# Nanobody designs against a Halococcus thailandensis protein

The target is the type I restriction enzyme R protein N-terminal domain-containing protein of Halococcus thailandensis.

Target sequence: MNEKNVEFKIIQPLIEILGWDLYMDVESEYTVQVGSKRYRVDYALSVGEAPDIFVEAKSSSSNLNGEYQDQLTSYMHQTGTDWGLLTNGNRFQILKLNVESKLADNSVLAEFFIGDIEQEHLSLANSSD

Starting nanobody and first baseline, numbered sequentially: QVQLQESGGGLVQAGGSLRLSCAASGSISSFNIMGWYRQAPGKQRELLASILSSGTTNYADSVKDRFTISRDNAKNTVYLQINSLKPEDTAVYYCNSLQLSRGRLPSDYWGQGTQVTVSS

Folding the sequences together gives this model.
Amino acid sequence: MNEKNVEFKIIQPLIEILGWDLYMDVESEYTVQVGSKRYRVDYALSVGEAPDIFVEAKSSSSNLNGEYQDQLTSYMHQTGTDWGLLTNGNRFQILKLNVESKLADNSVLAEFFIGDIEQEHLSLANSSD
Amino acid sequence: QVQLQESGGGLVQAGGSLRLSCAASGSISSFNIMGWYRQAPGKQRELLASILSSGTTNYADSVKDRFTISRDNAKNTVYLQINSLKPEDTAVYYCNSLQLSRGRLPSDYWGQGTQVTVSS
């Protein structure tokens, strides 16, 4: 599945299942300035005016390696965005900026798979959240 | 406000086993991911295992044959059974809880850690 199909068929439905409004809360192709270059993050989710969560999708054949993690982390640093989600549609990595970066630290906080999301979706539906 | 307290660490001989516990208190969301991490001196903190509120588990390849994560929701406690211990398993072991709610920002909480030392 190419990157765009991961976005449409997996990521956009997931964002809505998690309670975010694709129209009101989500900006696609969010521009980030890093040095003299401009980059785009697939989605930025916001509670207020500034982004709170970046979402980056890769093709389903991609390994979510340290280079992709570092790239998303650099976007988060430039904008003060505390949370990141890196995914290829099957594997999902939650990234958190370390506010106290006194130690070399891995920004990946949690990792899960698409099948785990289906289980948690059923759990959310059974709770009166 | 979630507080995590790890216990069960200590000194153990190679080939031995330990059961680590992580007791959670406070306002625990219905959708959460609890995990065990370890950090040896001079190394990055590594994710070992995680368990979702539904009971679904995930393991790092390096430990999936020796470590078992479980949870007791009635006690708000997560366990890590660590078997066939090797000297390279020596580290501080940390518990983490990631609290997720629909349409809200995630919140993460960490315990203080428990030392595991494996003698040869």

All structures and binding effects here are computed, and none has been tested experimentally.

Design 1. The CDR3 substitutions are G to S at position 103, which forms a backbone hydrogen bond with target L18, and P to V at position 106, which rests on target W83. The binder is predicted to lose affinity. V106 adds target W20 and I53, but S103 makes no lasting contact and the binder shifts. Replacing glycine and proline together may change the loop's preferred shape.

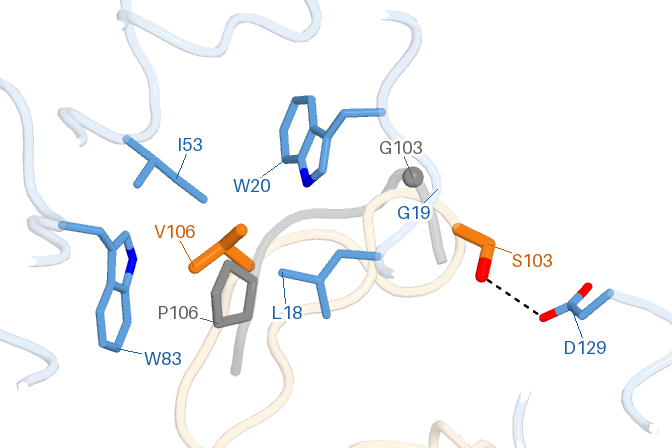
Substitutions at 103 and 106 near target L18, W20, I53 and W83, with old side chains gray, new ones orange and target residues blue. Each close-up shows one of several predicted models, with close polar atoms joined by dashes; only those that persist from model to model count as bonds in the text.

Design 2. L to K at position 52 in CDR2 replaces a contact with target D116. L to Y at position 98 in CDR3 replaces one with target W83, I94 and L109. The modeled design falls far below the baseline. No reliable pose emerges, so the cause is uncertain, though tyrosine may crowd that hydrophobic patch.

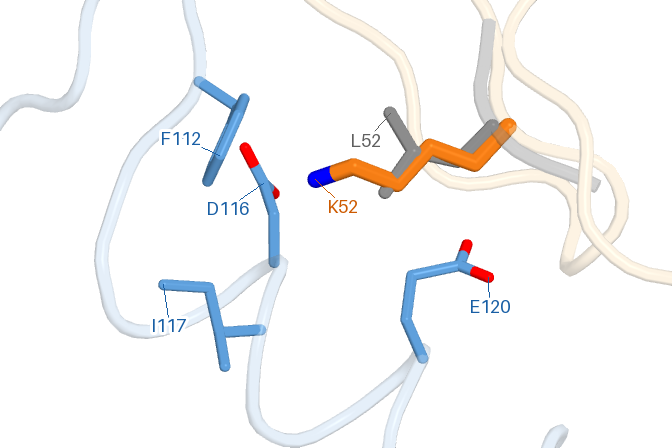
L to K at position 52, overlaid on the earlier pose near target F112, D116 and E120.

Design 3. CDR3 takes R to N at position 102, L to N at position 105 and P to L at position 106. The old residues touch, respectively, target I17 and L18; W20, V47, D52 and I53; and W83. Predicted binding is about unchanged. Both asparagines largely disengage, while L106 meets target I53 and W83 and binder R104 reaches target W20 and D25, perhaps compensating.

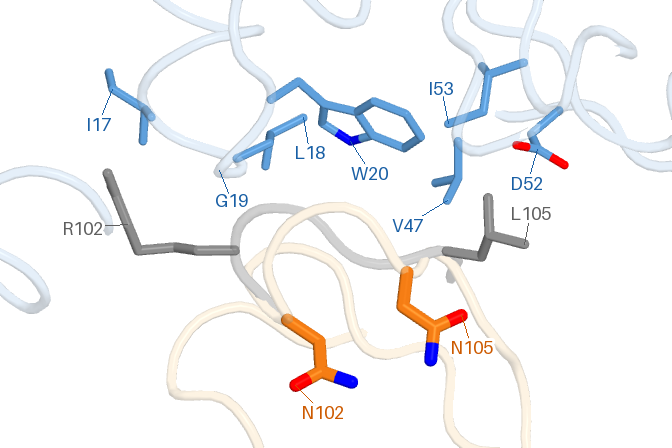
Substitutions at 102 and 105 near target I17, L18, W20 and V47.

Design 4. CDR2 takes L to F at position 52, which lies against target D116, and S to D at position 54, whose backbone hydrogen-bonds to target E120. A loss in affinity is expected. The model yields no dependable pose. The ring may fit poorly, or the new aspartate may repel these acidic target residues.

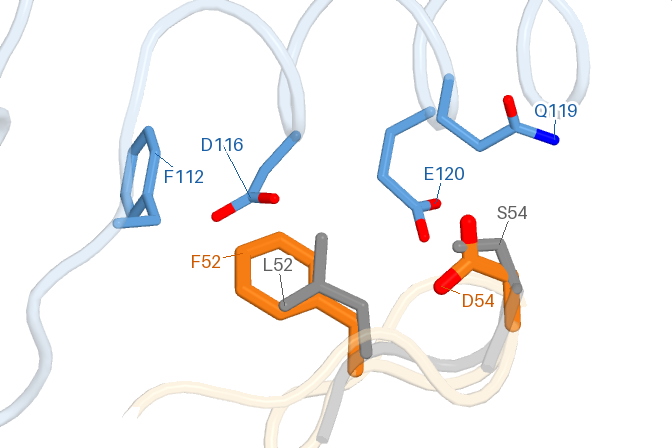
Substitutions at 52 and 54 near target F112, D116 and E120.

Design 5. S to G at position 30 alters a CDR1 residue that grazes target S123 and S127. S to T at position 53 alters a hydrogen-bond partner of target E120. The design roughly matches the baseline in the model. G30 stays peripheral and T53 loses the bond, while binder F31 gains target F112. That bond appears dispensable.

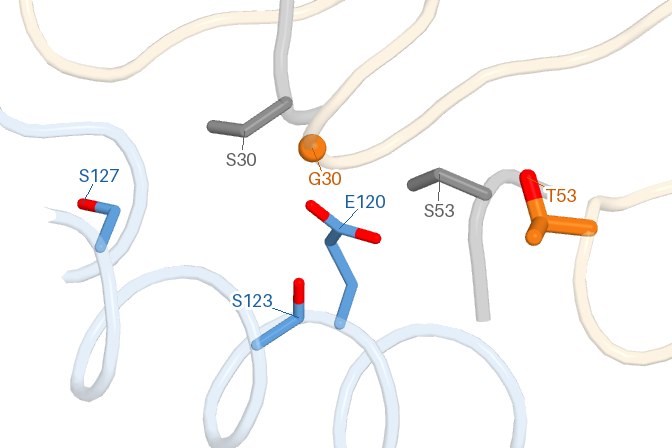
Substitutions at 30 and 53 near target E120, S123 and S127.

Design 6. The substitutions are S to T at position 50, N to H at position 58 and G to Q at position 103. The first two, in CDR2, only brush target E111, with N58 also near F113; G103 bonds to the backbone of target L18. Predicted binding strengthens greatly, and all three enter the baseline. H58 packs on target F113 and hydrogen-bonds to D116, while T50 touches lightly and Q103 disengages. The pose shifts, bringing binder F31 onto target L18 and binder L100 onto target I53 and W20. This reseating may explain the gain, but no substitution is isolated.

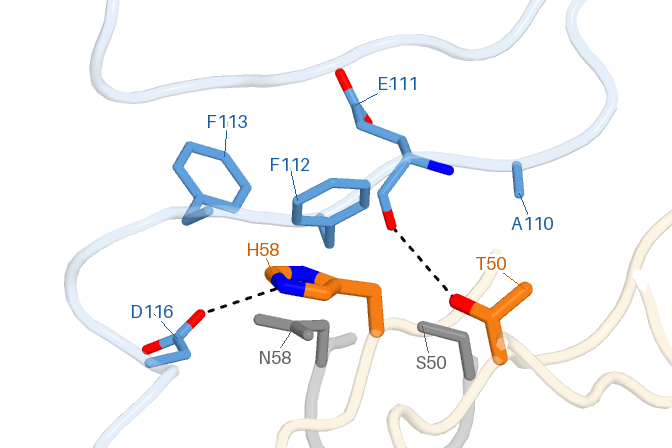
Substitutions at 50 and 58 near target E111, F113 and D116.

Design 7. L to F at position 52, now against target F112, accompanies R to W at position 102. R102 now bonds to the backbone of target L18, lies along G19, W20 and V47, and forms a salt bridge with D25. The binder is predicted to lose affinity. F52 adds target D116 and E120, but W102 only skims I17 and L18, and binder L100 leaves target W20, I53 and W83. Tryptophan cannot supply the salt bridge, which may help seat the loop.

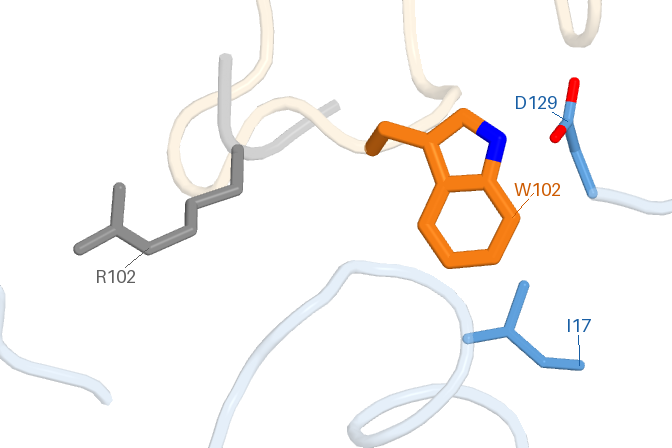
R to W at position 102 near target I17, with the old binder overlaid on the new pose.

Design 8. T to H at position 56 changes a CDR2 contact with target D116, and R to L at position 102 changes the partner of target D25. The modeled design underperforms the baseline. H56 hydrogen-bonds to D116, but L102 makes no stable contact, the pose moves, and binder L100 again leaves target W20 and I53. The new bond apparently cannot offset the displaced CDR3.

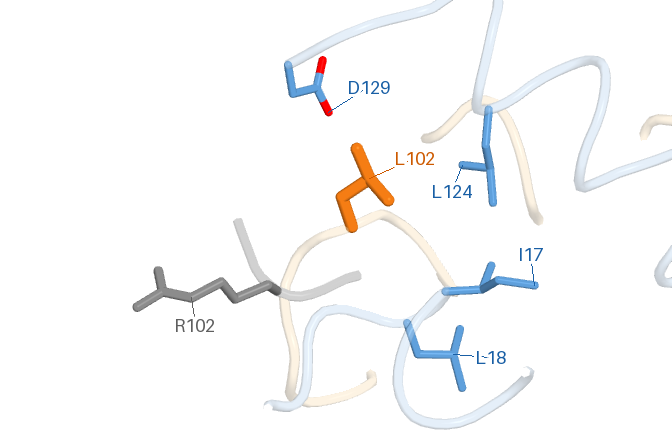
R to L at position 102 near target I17 and L18, with the old binder overlaid on the new pose.

Design 9. This design combines L to F at position 52, T to L at position 56 and R to W at position 102, whose baseline contacts include target F112, D116 and D25, respectively. Predicted binding weakens sharply. The binder shifts, L56 meets target D116 and Q119, and W102 moves to target L18 and L124. Only L56 distinguishes this from design 7, suggesting that leucine suits those polar neighbors poorly.

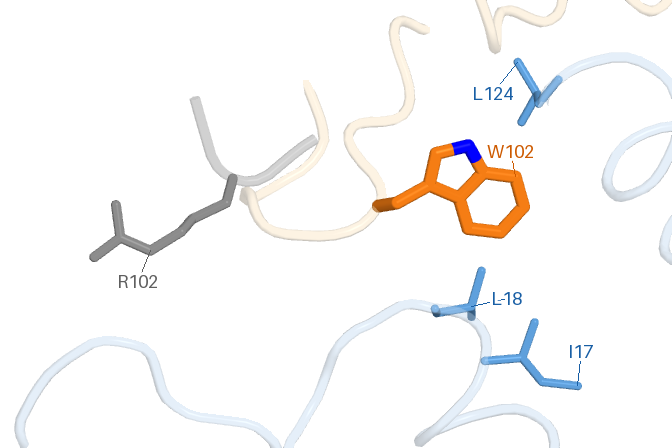
R to W at position 102 near target L18 and L124, with the old binder overlaid on the new pose.

Design 10. The substitutions are I to M at position 33, T to N at position 56 and S to M at position 101. I33 contacts target F112, T56 contacts D116, and S101 grazes L18 and W20. Lower affinity is expected. M33 keeps F112, N56 hydrogen-bonds to D116, and M101 stays marginal. Binder L100 loses target W20, I53 and W83, a plausible cost even with R102 retained.

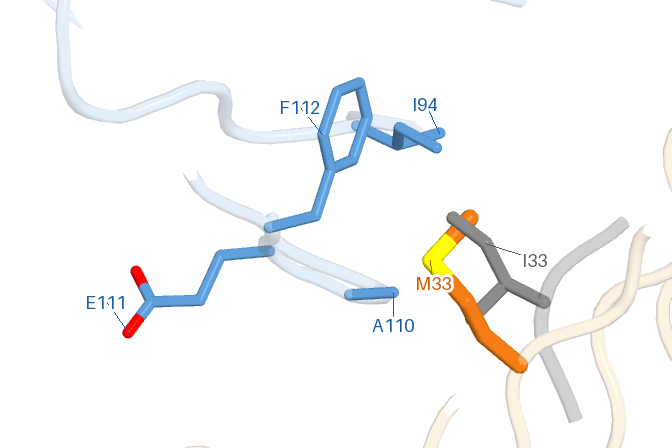
I to M at position 33 near target I94, A110 and F112.

Design 11. S to H at position 30, which has no lasting contact, joins T to D at position 50, near target A110 and E111, and P to E at position 106, against target W20, D52, I53 and W83. The design trails the baseline badly in the model. No credible pose is found. Both new carboxylates would approach acidic target residues, and E106 would enter a largely hydrophobic patch, so either could be responsible.

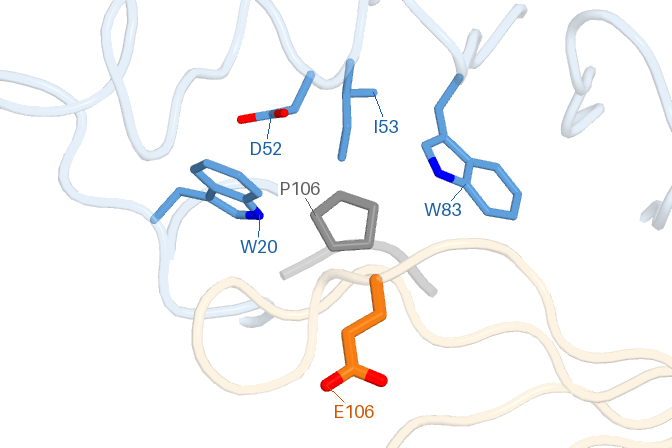
P to E at position 106 near target W20, D52, I53 and W83.

Design 12. L to I at position 52 changes the residue on target F112, and S to R at position 107 changes one that grazes target W83. Binding is predicted to strengthen, and both substitutions join the baseline. I52 adds target I114, while R107 remains marginal. Binder L47 gains target A110 and E111, and T56 gains F113, although H58 loses its bond to D116. Isoleucine may settle better along this target strand, but its contribution is not isolated.

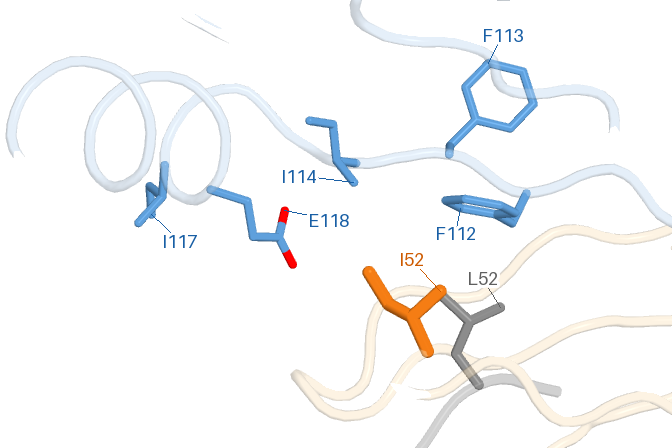
L to I at position 52 near target F112, F113 and I114.

Design 13. The substitutions are H to Y at position 58, L to F at position 100 and R to W at position 102. H58 contacts target E111 and F113, L100 contacts L18, W20, I53, W83 and I94, and R102 pairs with D25. A large affinity loss is expected. The binder shifts: Y58 moves to target V108 through A110, F100 only skims I94, and W102 rests on I17. Framework Y37 loses its bond to target L109. The larger rings probably cannot fit the baseline arrangement.

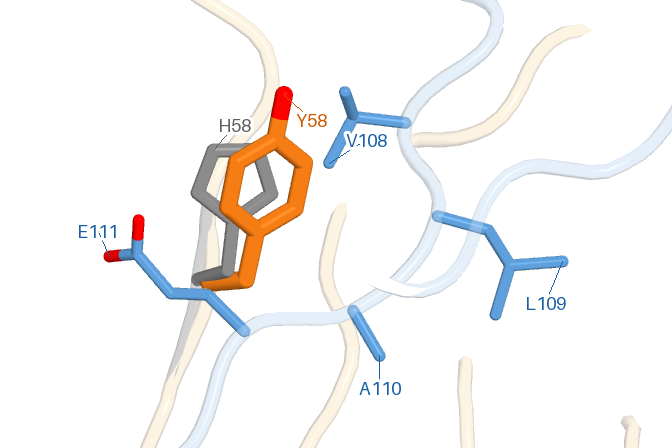
H to Y at position 58 near target V108, L109 and A110, with the old binder overlaid on the new pose.

Design 14. F to W at position 31, which covers target L14, I17 and L18, comes with I to V at position 33 and I to V at position 52, both on target F112. The modeled design underperforms the baseline. W31 moves to target L18 and F112, V33 makes only glancing contacts, and V52 trades target I114 for D116. The valines may be too short, or the tryptophan too wide.

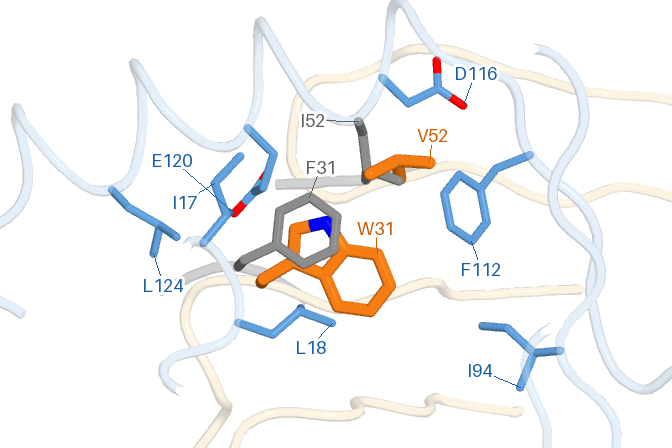
Substitutions at 31 and 52 near target I17, L18, F112 and D116.

Design 15. F to L at position 31 replaces the ring on the target's L14 to L18 helix, and R to N at position 102 replaces the partner of target D25. Predicted binding weakens. L31 disengages and N102 only brushes target L18 and G19. Design 3 tolerates N102, but its baseline has neither this salt bridge nor these helix contacts to lose.

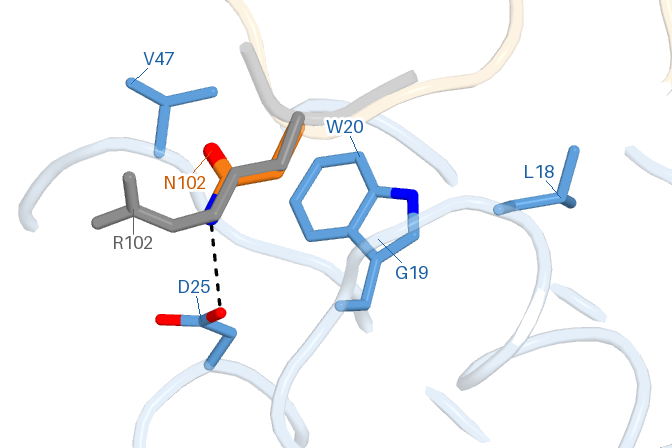
R to N at position 102 near target L18, W20 and D25.

Design 16. The substitutions are I to F at position 52, P to A at position 106 and R to S at position 107. I52 touches target F112 and I114, P106 touches W20, I53 and W83, and R107 grazes W83. Predicted affinity drops steeply. F52 exchanges target I114 for D116 and E120, A106 loses W20, and S107 stays marginal. CDR2 gains hydrogen bonds to target D116 and E120, but binder L47 and T50 release E111, suggesting that the strand contacts matter more.

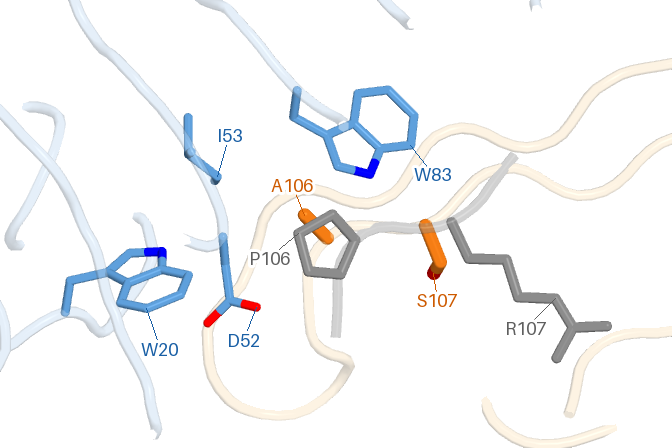
Substitutions at 106 and 107 near target W20, I53 and W83.

Design 17. F to L at position 31, on the target helix, is paired with S to G at position 54, which has no lasting contact. The design ranks far below the baseline in the model. L31 keeps target L18 but loses L14 and I17. The binder shifts, with S53 and G54 bonding to target E120 while L47 and T50 leave target E111. Again, new polar bonds seem a poor exchange for the strand contacts.

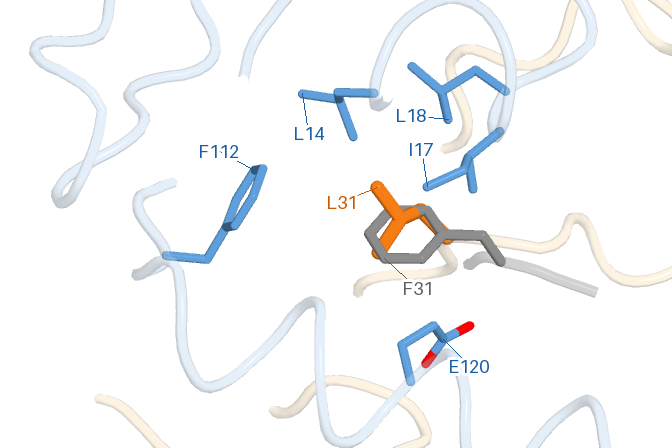
F to L at position 31 near target L14, I17, L18 and E120.

Design 18. H to N at position 58 changes the contact with target E111 and F113, and D to A at position 108 changes a residue that touches target W83 and forms a salt bridge with K96. Predicted binding is about unchanged, and the baseline stays. N58 keeps F113 and hydrogen-bonds to both the backbone and side chain of E111, while A108 only grazes W83. The salt bridge may be dispensable, or N58 may compensate.

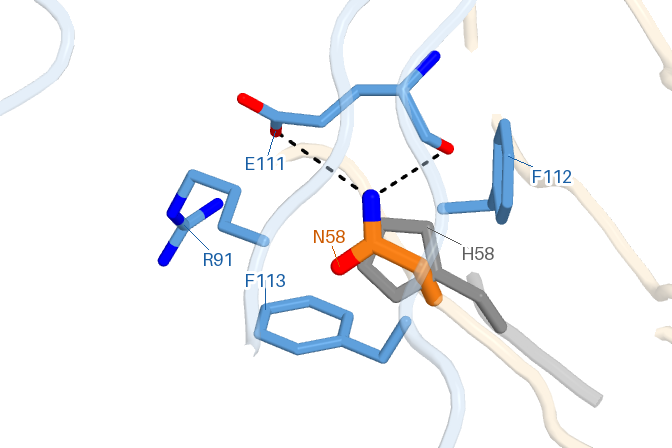
H to N at position 58 near target E111 and F113.

Design 12 is the best overall, with far stronger predicted binding than the start. It carries T50, I52, H58, Q103 and R107.

Final sequence: QVQLQESGGGLVQAGGSLRLSCAASGSISSFNIMGWYRQAPGKQRELLATIISSGTTHYADSVKDRFTISRDNAKNTVYLQINSLKPEDTAVYYCNSLQLSRQRLPRDYWGQGTQVTVSS

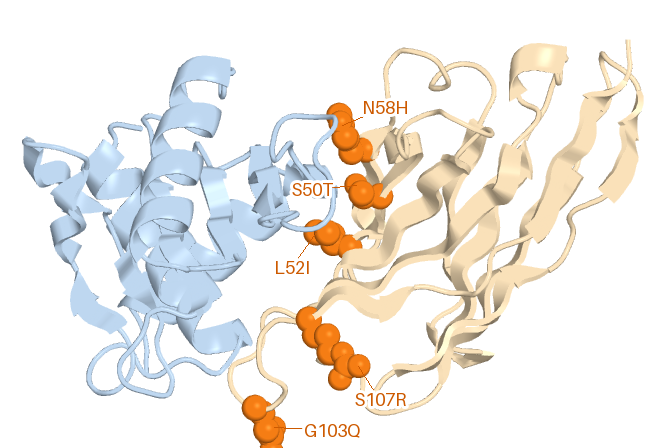
The final complex, with the target pale blue, the binder pale orange and substituted side chains as orange spheres.

The predictions favor a binder that holds two neighboring target surfaces, although combined substitutions leave individual preferences tentative. Along the target strand from L109 to I114, they favor isoleucines at binder positions 33 and 52, threonines at 50 and 56, and a hydrogen-bonding histidine or asparagine at 58, supported by framework Y37, L47 and W110. On the hydrophobic surface around target L18, W20, I53, W83 and I94, they favor phenylalanine at 31, leucines at 98 and 100, and proline at 106, with arginine at 102 reaching target D25.

The predictions disfavor aromatic rings at binder positions 52, 100 and 102, leucine at 31 or 56, and new acidic side chains beside the target's own. Extra hydrogen bonds to target D116 or E120 are not expected to repay lost strand contacts or a displaced L100.